User: The target is a DUF465 domain-containing protein from Hyphomicrobiales.

Target sequence: MIARLNALRTRHGILEAKIDAEHSRPRPDTIRVKILKKMRLKLRDQISRYERILVGSRRQMSSQS

Starting nanobody, numbered sequentially: QVQLVESGGGSVQAGGSLRLSCAASGYTSSIYALGWFRQAPGKEREGVAALITYSGTTYYADSVKGRFTVSLDNAKNTVYLQMNSLKPEDTALYYCAALADTDSDDDYEDGFDYWGQGTQVTVSA

Structure prediction before any mutation:
Amino acid sequence: MIARLNALRTRHGILEAKIDAEHSRPRPDTIRVKILKKMRLKLRDQISRYERILVGSRRQMSSQS
Amino acid sequence: QVQLVESGGGSVQAGGSLRLSCAASGYTSSIYALGWFRQAPGKEREGVAALITYSGTTYYADSVKGRFTVSLDNAKNTVYLQMNSLKPEDTALYYCAALADTDSDDDYEDGFDYWGQGTQVTVSA
């Protein structure tokens, strides 16, 4: 789960760089930009969900006494 | 690993119609988006249409809006491009491409992980 979360963060960063590079071109490809932005949003949501699951799991385990 | 195979290309007169197909095989459950790109001789490859698999949301280049329709048959893992009112400027090698939903070693140069071999569409005046 931690390794998966780190992989998602890496891919999210790569997508951000690709989006920025495309926006810097004289004629950005609108299809590429739209799809990359949608994937970036999905990765951000997946990352947030994994982060909440990990926090919840630690909290659940540490409150069992 | 995803394999994409295009079909349906050919020659038509201006005003005609063609339907392109792209069959996906392999680890297709990891596909986030499927799209069609085209490249005419001496030009950069450009996006034509795309579809996000889980929502069915579609996107079109301005040059093809109202003439082209992208659709997906989930049961067959096949994306289609219906091309109507074809113009000579639509002449190009048309590629199917897929963006994976999971980790990928592939380069994101064009924003898609897997590419087909292309199918030629030629529109004569």
């Amino acid at each position: 789960m931690i390794a998966r979360l780190n992989a998602l963060r890496t891919r999210h960063g790569i997508l951000e760089a690709k989006i920025d590079a495309e926006h810097s071109r004289p004629r950005p490809d609108t299809i590429r930009v739209k799809i990359l932005k949608k994937m970036r949003l999905k990765l951000r949501d997946q990352i947030s969900r994994y982060e909440r699951i990990l926090v919840g799991s630690r909290r659940q385990m540490s409150s069992q006494s | 690993q995803v394999q994409l195979v295009e079909s349906g290309g050919g020659s038509v007169q201006a005003g005609g119609s063609l339907r392109l197909s792209c069959a996906a095989s392999g680890y297709t459950s990891s596909i986030y988006a499927l799209g069609w790109f085209r490249q005419a001789p001496g030009k950069e490859r450009e996006g034509v249409a795309a579809l996000i698999t889980y929502s069915g949301t579609t996107y079109y280049a301005d040059s093809v809006k109202g003439r082209f329709t992208v659709s997906l048959d989930n049961a067959k893992n096949t994306v289609y491009l219906q091309m109507n009112s074809l113009k000579p400027e639509d002449t190009a090698l048309y590629y199917c491409a897929a963006l994976a939903d999971t980790d990928s070693d592939d380069d994101y140069e064009d924003g898609f992980d897997y590419w087909g071999q292309g199918t030629q569409v030629t529109v004569s005046a």

Every structure and binding effect discussed here is computed, not measured.

The first design combines the binder substitutions p.Tyr32Arg in CDR1 with p.Asp101Glu and p.Gly111His in CDR3. The starting nanobody has no reliable placement, so the old residues have no assignable contacts. What happens?

Advisor: Predicted affinity decreases. This design cannot be placed reliably either, so contacts offer no explanation. The starting nanobody remains the parent sequence, the best so far and the basis for the next design.

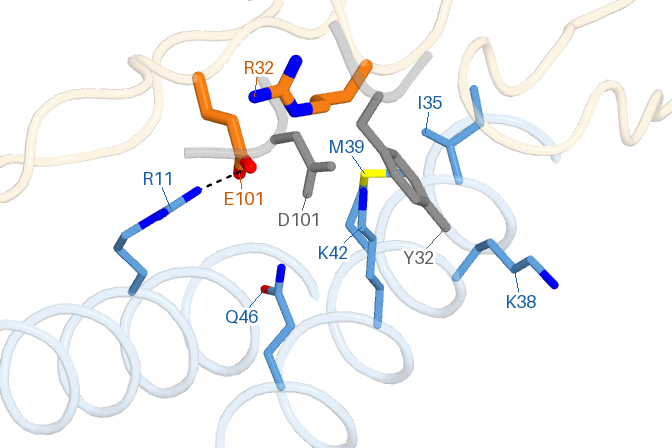
Close-up of p.Tyr32Arg and p.Asp101Glu with target Arg11, Met39 and Lys42, showing old side chains in gray, new ones in orange and target residues in blue. The close-ups each come from a single predicted structure, whose polar contacts are dashed; only those that persist from model to model count as bonds in the text.

User: What about p.Tyr32Asn alone, replacing the same unplaced tyrosine?

Advisor: Predicted affinity rises sharply, and this becomes the parent sequence. A defined complex emerges, with Asn32 hydrogen bonding to target Lys42. A short, neutral amide probably fits beside that lysine more easily than a bulky ring or a positively charged arginine.

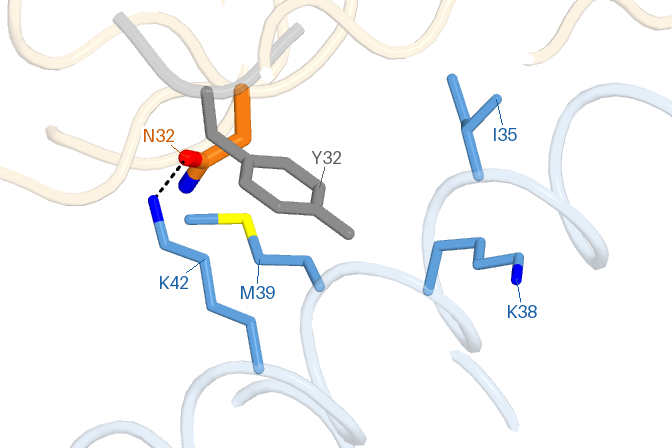
The p.Tyr32Asn site with target Lys38, Met39 and Lys42.

User: Next come p.Ser55Gly in CDR2, p.Asp101Trp and p.Gly111Leu. Ser55 has no lasting contact, Asp101 forms a salt bridge with target Arg11 and rests on Met39, and Gly111 grazes that arginine.

Advisor: The combination underperforms in silico and is dropped. Gly55 stays disengaged, Trp101 lies against target Arg11, Met39 and Leu43, and Leu111 reaches target Leu15 and Lys18. The added hydrophobic contact may not repay the lost salt bridge, though no substitution is isolated here.

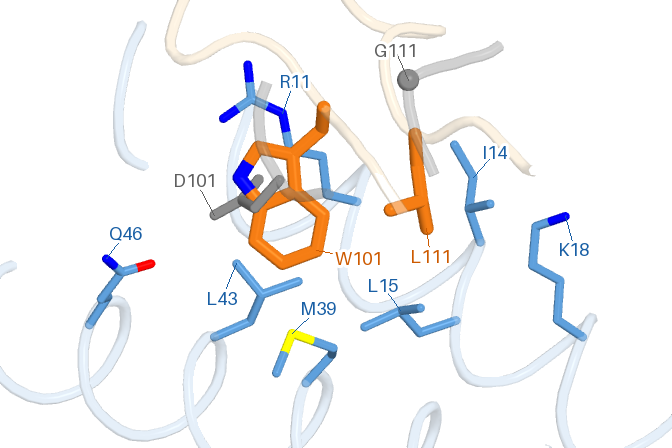
Substitutions p.Asp101Trp and p.Gly111Leu with target Arg11, Leu15, Lys18 and Met39.

User: How about p.Asn32Tyr, p.Thr102Asp and p.Phe112Tyr? Asn32 bonds to target Lys42. In CDR3, Thr102 leans on target Arg11, while Phe112 nestles among target Arg11, Ile14, Leu15, Lys18 and Met39.

Advisor: Predicted affinity falls steeply, and no dependable pose remains. Restoring Tyr32 is the obvious suspect, since it undoes the earlier gain, but a hydroxyl at 112 could also sit poorly among largely nonpolar neighbors. Asn32 stays.

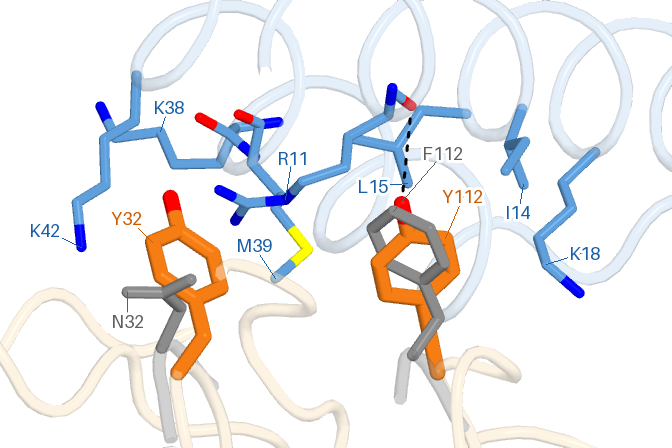
Substitutions p.Phe112Tyr and p.Asn32Tyr with target Ile14, Leu15, Met39 and Lys42.

User: In CDR2, Tyr54 hydrogen bonds to the backbone of target Lys38 and lies along Lys42. What does p.Tyr54Trp do?

Advisor: It is predicted to be very harmful in this parent sequence. Trp54 touches target Lys38 and Lys42, but the backbone bond disappears, and binder Phe112 loses target Leu15. With the present neighbors, a larger ring apparently cannot make up for the tyrosine's hydroxyl.

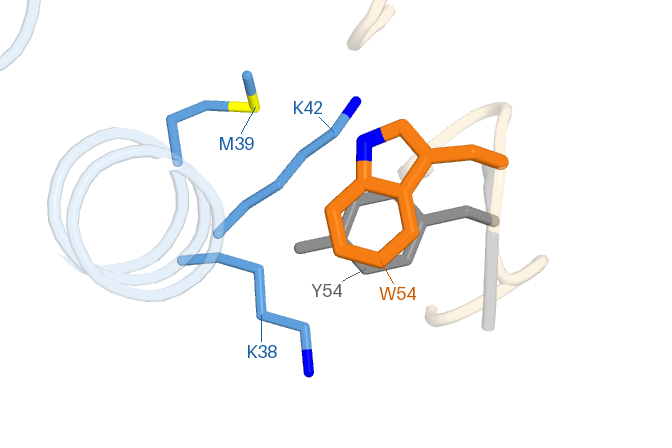
The p.Tyr54Trp site with target Lys38, Met39 and Lys42.

User: And p.Asp101Trp by itself, replacing the aspartate that pairs with target Arg11 and touches Met39?

Advisor: Predicted affinity decreases, so Asp101 stays. The tryptophan contacts target Arg11, Leu15 and Leu43, but the salt bridge is gone, and binder Thr102 and Phe112 stop resting against that arginine. In this setting, the ring seems to cost more than it adds.

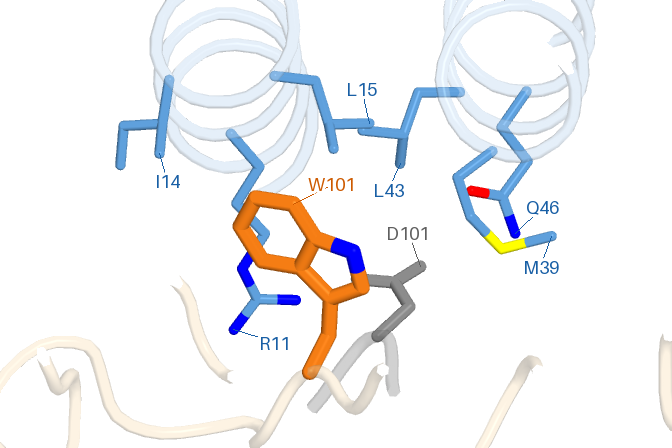
The p.Asp101Trp site with target Arg11, Leu15 and Leu43.

User: Glu109, in CDR3, makes no consistent contact with the target. How does p.Glu109Gly fare?

Advisor: It underperforms badly in silico, and the placement becomes uncertain. Direct contacts do not explain this. Glycine may loosen the loop, or the lost negative charge may matter near such a basic target.

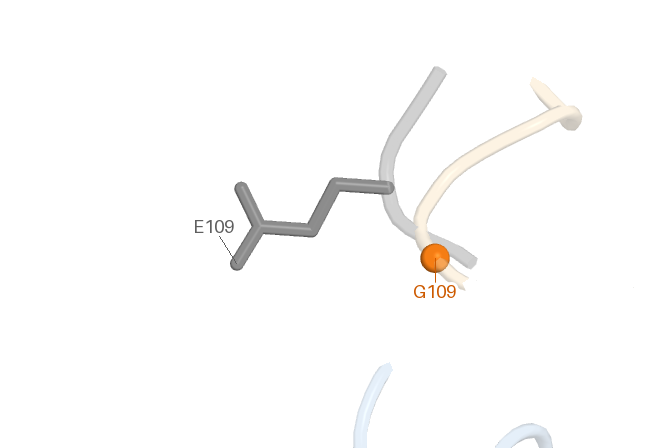
The p.Glu109Gly site, with no target residue near enough to draw.

User: Consider p.Tyr59Thr, p.Ala100Ser and p.Asp113His. Tyr59, in CDR2, lies against target Lys34 and Lys38. In CDR3, Ala100 brushes target Arg11 and Met39, and Asp113 forms salt bridges with target Lys18 and Arg32.

Advisor: Predicted affinity falls a long way, leaving no credible pose. Histidine removes the charge that pairs with the target, and threonine offers much less surface than tyrosine. Either could matter, and the serine cannot be cleared.

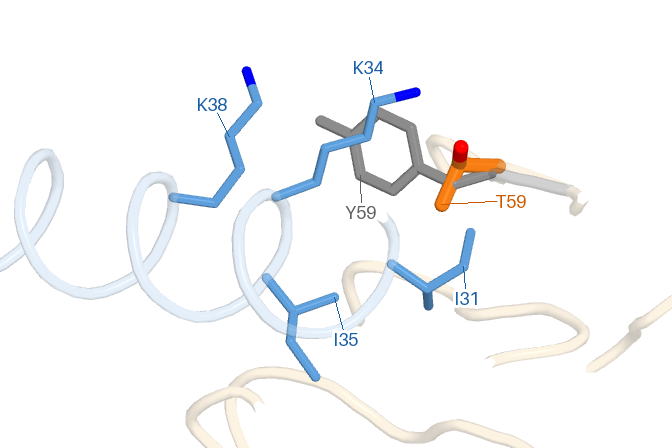
Substitution p.Tyr59Thr, overlaid on the parent's pose, with target Lys34 and Lys38.

User: What of p.Tyr54Thr, p.Leu99Pro and p.Tyr108His? Tyr54 engages target Lys38 and Lys42. In CDR3, Leu99 sits against target Ile35, Leu36 and Met39, while Tyr108 touches target Thr10 and makes a backbone hydrogen bond with Arg11.

Advisor: The set is predicted to be severely harmful, and the complex is no longer well defined. Both tyrosines shrink, and proline may distort the loop at a hydrophobic contact, but these effects cannot be separated.

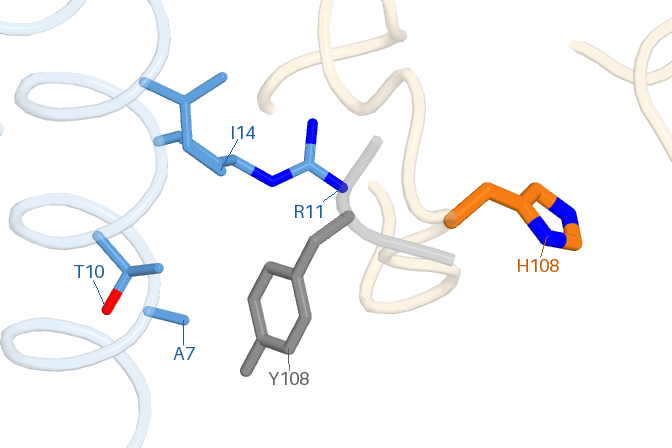
The p.Tyr108His site with target Thr10, Arg11 and Ile14.

User: Asp110, also in CDR3, has no persistent target partner here. What follows from p.Asp110Tyr?

Advisor: A large decrease in predicted affinity, with no trustworthy pose. Lost contacts cannot account for it, though the acid may help through longer-range attraction or by shaping the loop.

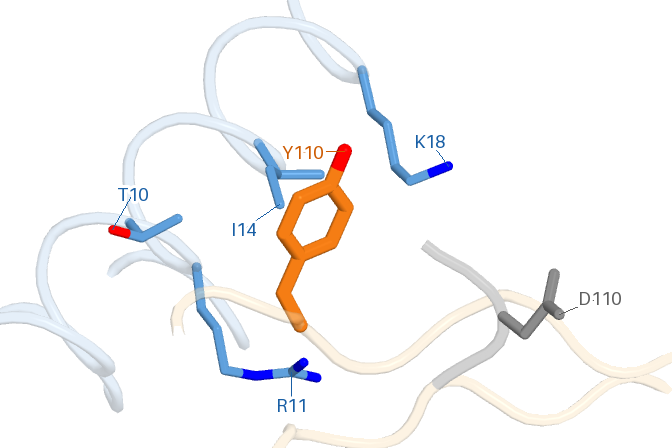
Substitution p.Asp110Tyr, overlaid on the parent's pose, with target Arg11, Ile14 and Lys18.

User: Now take p.Tyr59Arg, p.Leu99Phe and p.Asp107Glu. Tyr59 meets target Lys34 and Lys38, Leu99 meets target Ile35, Leu36 and Met39, and Asp107 in CDR3 just reaches target Arg11.

Advisor: This design falls far short of the parent sequence in silico and cannot be positioned with confidence. Arginine may be repelled by the target's lysines, and phenylalanine may crowd the leucine's site. Neither is tested alone.

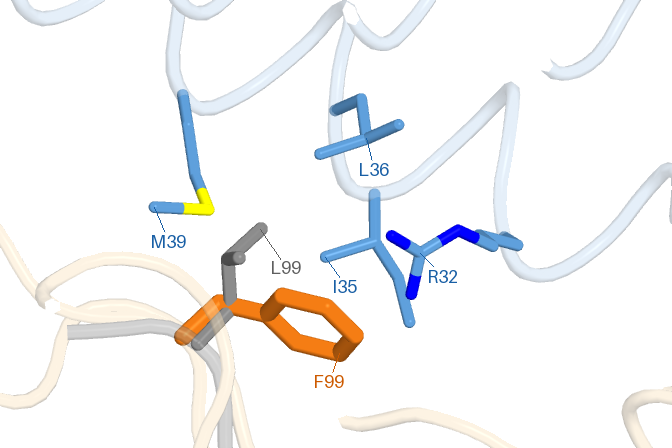
The p.Leu99Phe site with target Ile35, Leu36 and Met39.

User: What if p.Asp101Trp comes with p.Asp113Glu? Asp101 pairs with target Arg11 and touches Met39, and Asp113 pairs with target Lys18 and Arg32.

Advisor: Predicted affinity increases, and both substitutions enter the parent sequence. Trp101 contacts target Arg11, Met39, Lys42 and Leu43 and hydrogen bonds to Gln46. Glu113 keeps its salt bridges, while binder Asn32 now simply rests against target Lys42. Since Trp101 alone lowers predicted affinity, Glu113 makes the difference here. Its extra reach may preserve the charge pairing while the loop accommodates the ring.

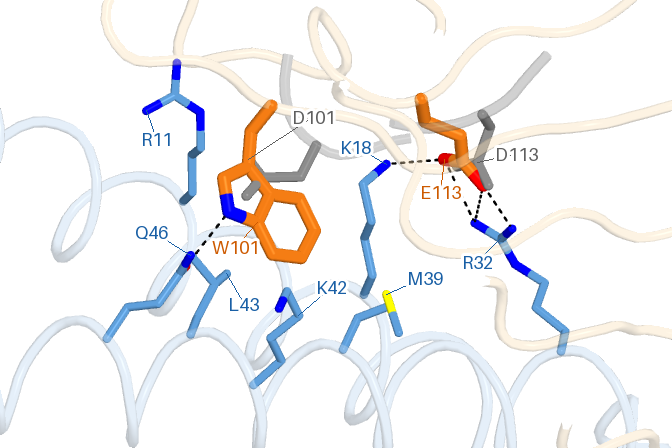
Substitutions p.Asp101Trp and p.Asp113Glu with target Arg11, Lys18, Arg32 and Met39.

User: Next are p.Tyr54Trp, p.Thr102Pro and p.Gly111Leu. Tyr54 now lies against target Met39 and Lys42, Thr102 makes a backbone hydrogen bond with target Arg11, and Gly111 has no stable contact.

Advisor: Together they outperform in silico and are carried into the parent sequence. Trp54 covers target Lys38, Met39 and Lys42, Pro102 keeps the backbone bond, and Leu111 meets target Lys18 and Met39. Binder Trp101 gains target Ile14 and Leu15. Tyr54 has already lost its hydrogen bond in this background, so replacing it may cost less than before, and proline may stiffen the loop. The credit belongs to the group.

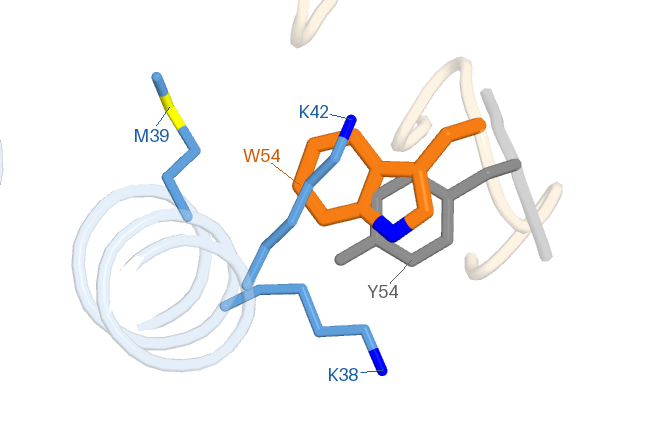
The p.Tyr54Trp site with target Lys38, Met39 and Lys42.

User: Trp101 now sits among target Arg11, Ile14, Leu15 and Met39. What does the reversal p.Trp101Asp do?

Advisor: Predicted affinity falls heavily, so Trp101 stays. Aspartate restores the salt bridge with target Arg11, but the ring's contacts vanish, and binder Leu111 loses target Lys18 and Met39. Tryptophan now seems to support a hydrophobic cluster, so its value depends on its neighbors.

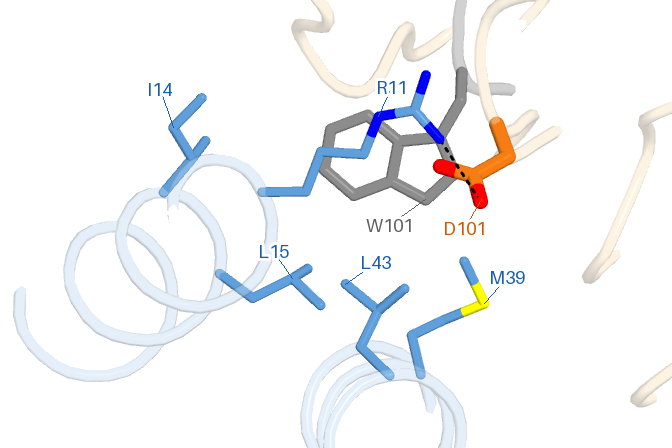
The p.Trp101Asp site with target Arg11, Ile14, Leu15 and Met39.

User: How about p.Ala50Tyr and p.Ile52Thr in CDR2, plus p.Tyr108Phe? Ala50 touches target Ile35, Ile52 touches target Ile35 and Lys38, and Tyr108 touches target Thr10.

Advisor: They are predicted to be strongly harmful and are discarded. Tyr50 adds target Ile31, and Thr52 and Phe108 keep their partners. However, binder Trp101 loses target Met39, and binder Glu113 loses its salt bridge to target Lys18. Extra bulk at 50 may shift the binder, and threonine may suit the nonpolar surface less well.

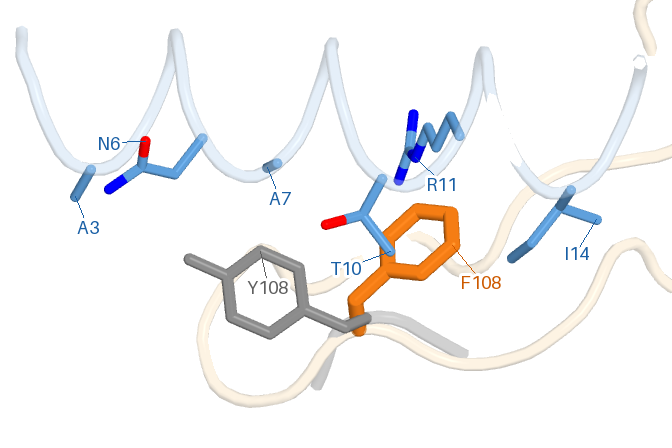
The p.Tyr108Phe site with target Ala7, Thr10 and Arg11.

User: And p.Trp54Tyr, p.Trp101Asp and p.Asp110Ser? Trp54 covers target Lys38, Met39 and Lys42, Trp101 contacts target Arg11, Ile14, Leu15 and Met39, and Asp110 now forms a salt bridge with target Lys18.

Advisor: Predicted affinity decreases greatly, and the parent sequence stands. Tyr54 retains only target Lys42, Asp101 pairs with that lysine, and Ser110 skims target Ile14. Removing Trp101 is already costly in the predictions, so the other substitutions' shares are unclear.

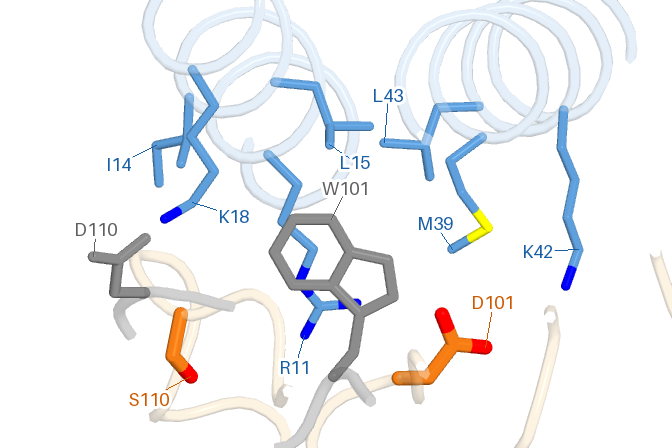
Substitutions p.Trp101Asp and p.Asp110Ser with target Arg11, Lys18, Met39 and Lys42.

User: What about p.Ser104Arg with p.Tyr108Phe, both in CDR3? Ser104 lightly touches target Arg11, and Tyr108 rests on target Thr10.

Advisor: The pair is predicted to be harmless but brings no clear gain, so it is not kept. Neither new residue holds a regular contact, suggesting that these positions are peripheral here. That points toward positions 50 and 52 as the source of the earlier loss involving Phe108.

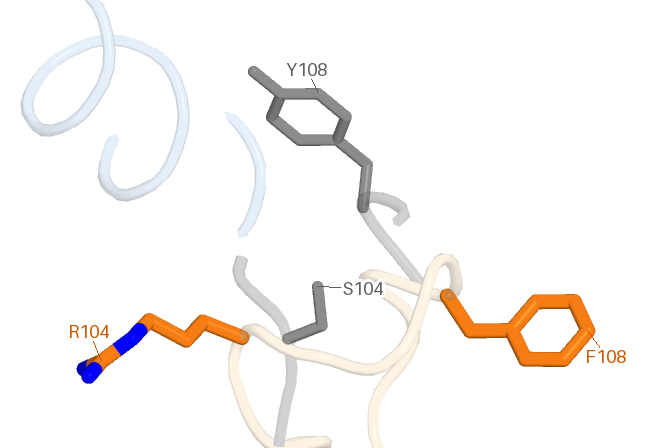
Substitutions p.Tyr108Phe and p.Ser104Arg, with the parent overlaid on the new pose and no target residue near enough to draw.

User: Which design is best overall, and what does this target want?

Advisor: The best carries p.Tyr32Asn, p.Tyr54Trp, p.Asp101Trp, p.Thr102Pro, p.Gly111Leu and p.Asp113Glu. Its predicted affinity is far above the starting nanobody's, and its interface is modelled with confidence.

Final sequence: QVQLVESGGGSVQAGGSLRLSCAASGYTSSINALGWFRQAPGKEREGVAALITWSGTTYYADSVKGRFTVSLDNAKNTVYLQMNSLKPEDTALYYCAALAWPDSDDDYEDLFEYWGQGTQVTVSA

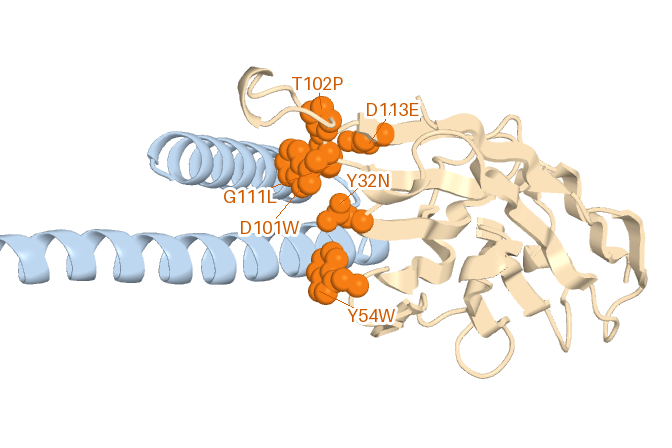
The whole final complex, with the target pale blue, the binder pale orange and side chains that differ from the start as orange spheres.

The predictions favor a hydrophobic center bordered by acids. Binder Trp54, Leu99, Trp101 and Leu111 gather around target Met39, with Trp101 extending to target Arg11, Ile14 and Leu15. Compact Asn32 also touches that methionine, and Pro102 bonds through the backbone to that arginine. Small Ala50 and nonpolar Ile52 meet target Ile35, and aromatic Tyr59 lies along target Lys34.

Around this center, binder Glu113 pairs with target Lys18 and Arg32, Asp110 with target Lys18, Asp105 with target Arg4, and framework Glu44 with target Arg25 and Arg27.

The predictions argue against tyrosine at binder position 32, against removing the acids at 109 and 110 even when they appear idle and, less directly, against bulk at 50 or losing the charge at 113. Above all, they favor the tryptophans at 54 and 101 only with suitable neighbors, since each lowers predicted affinity when introduced alone.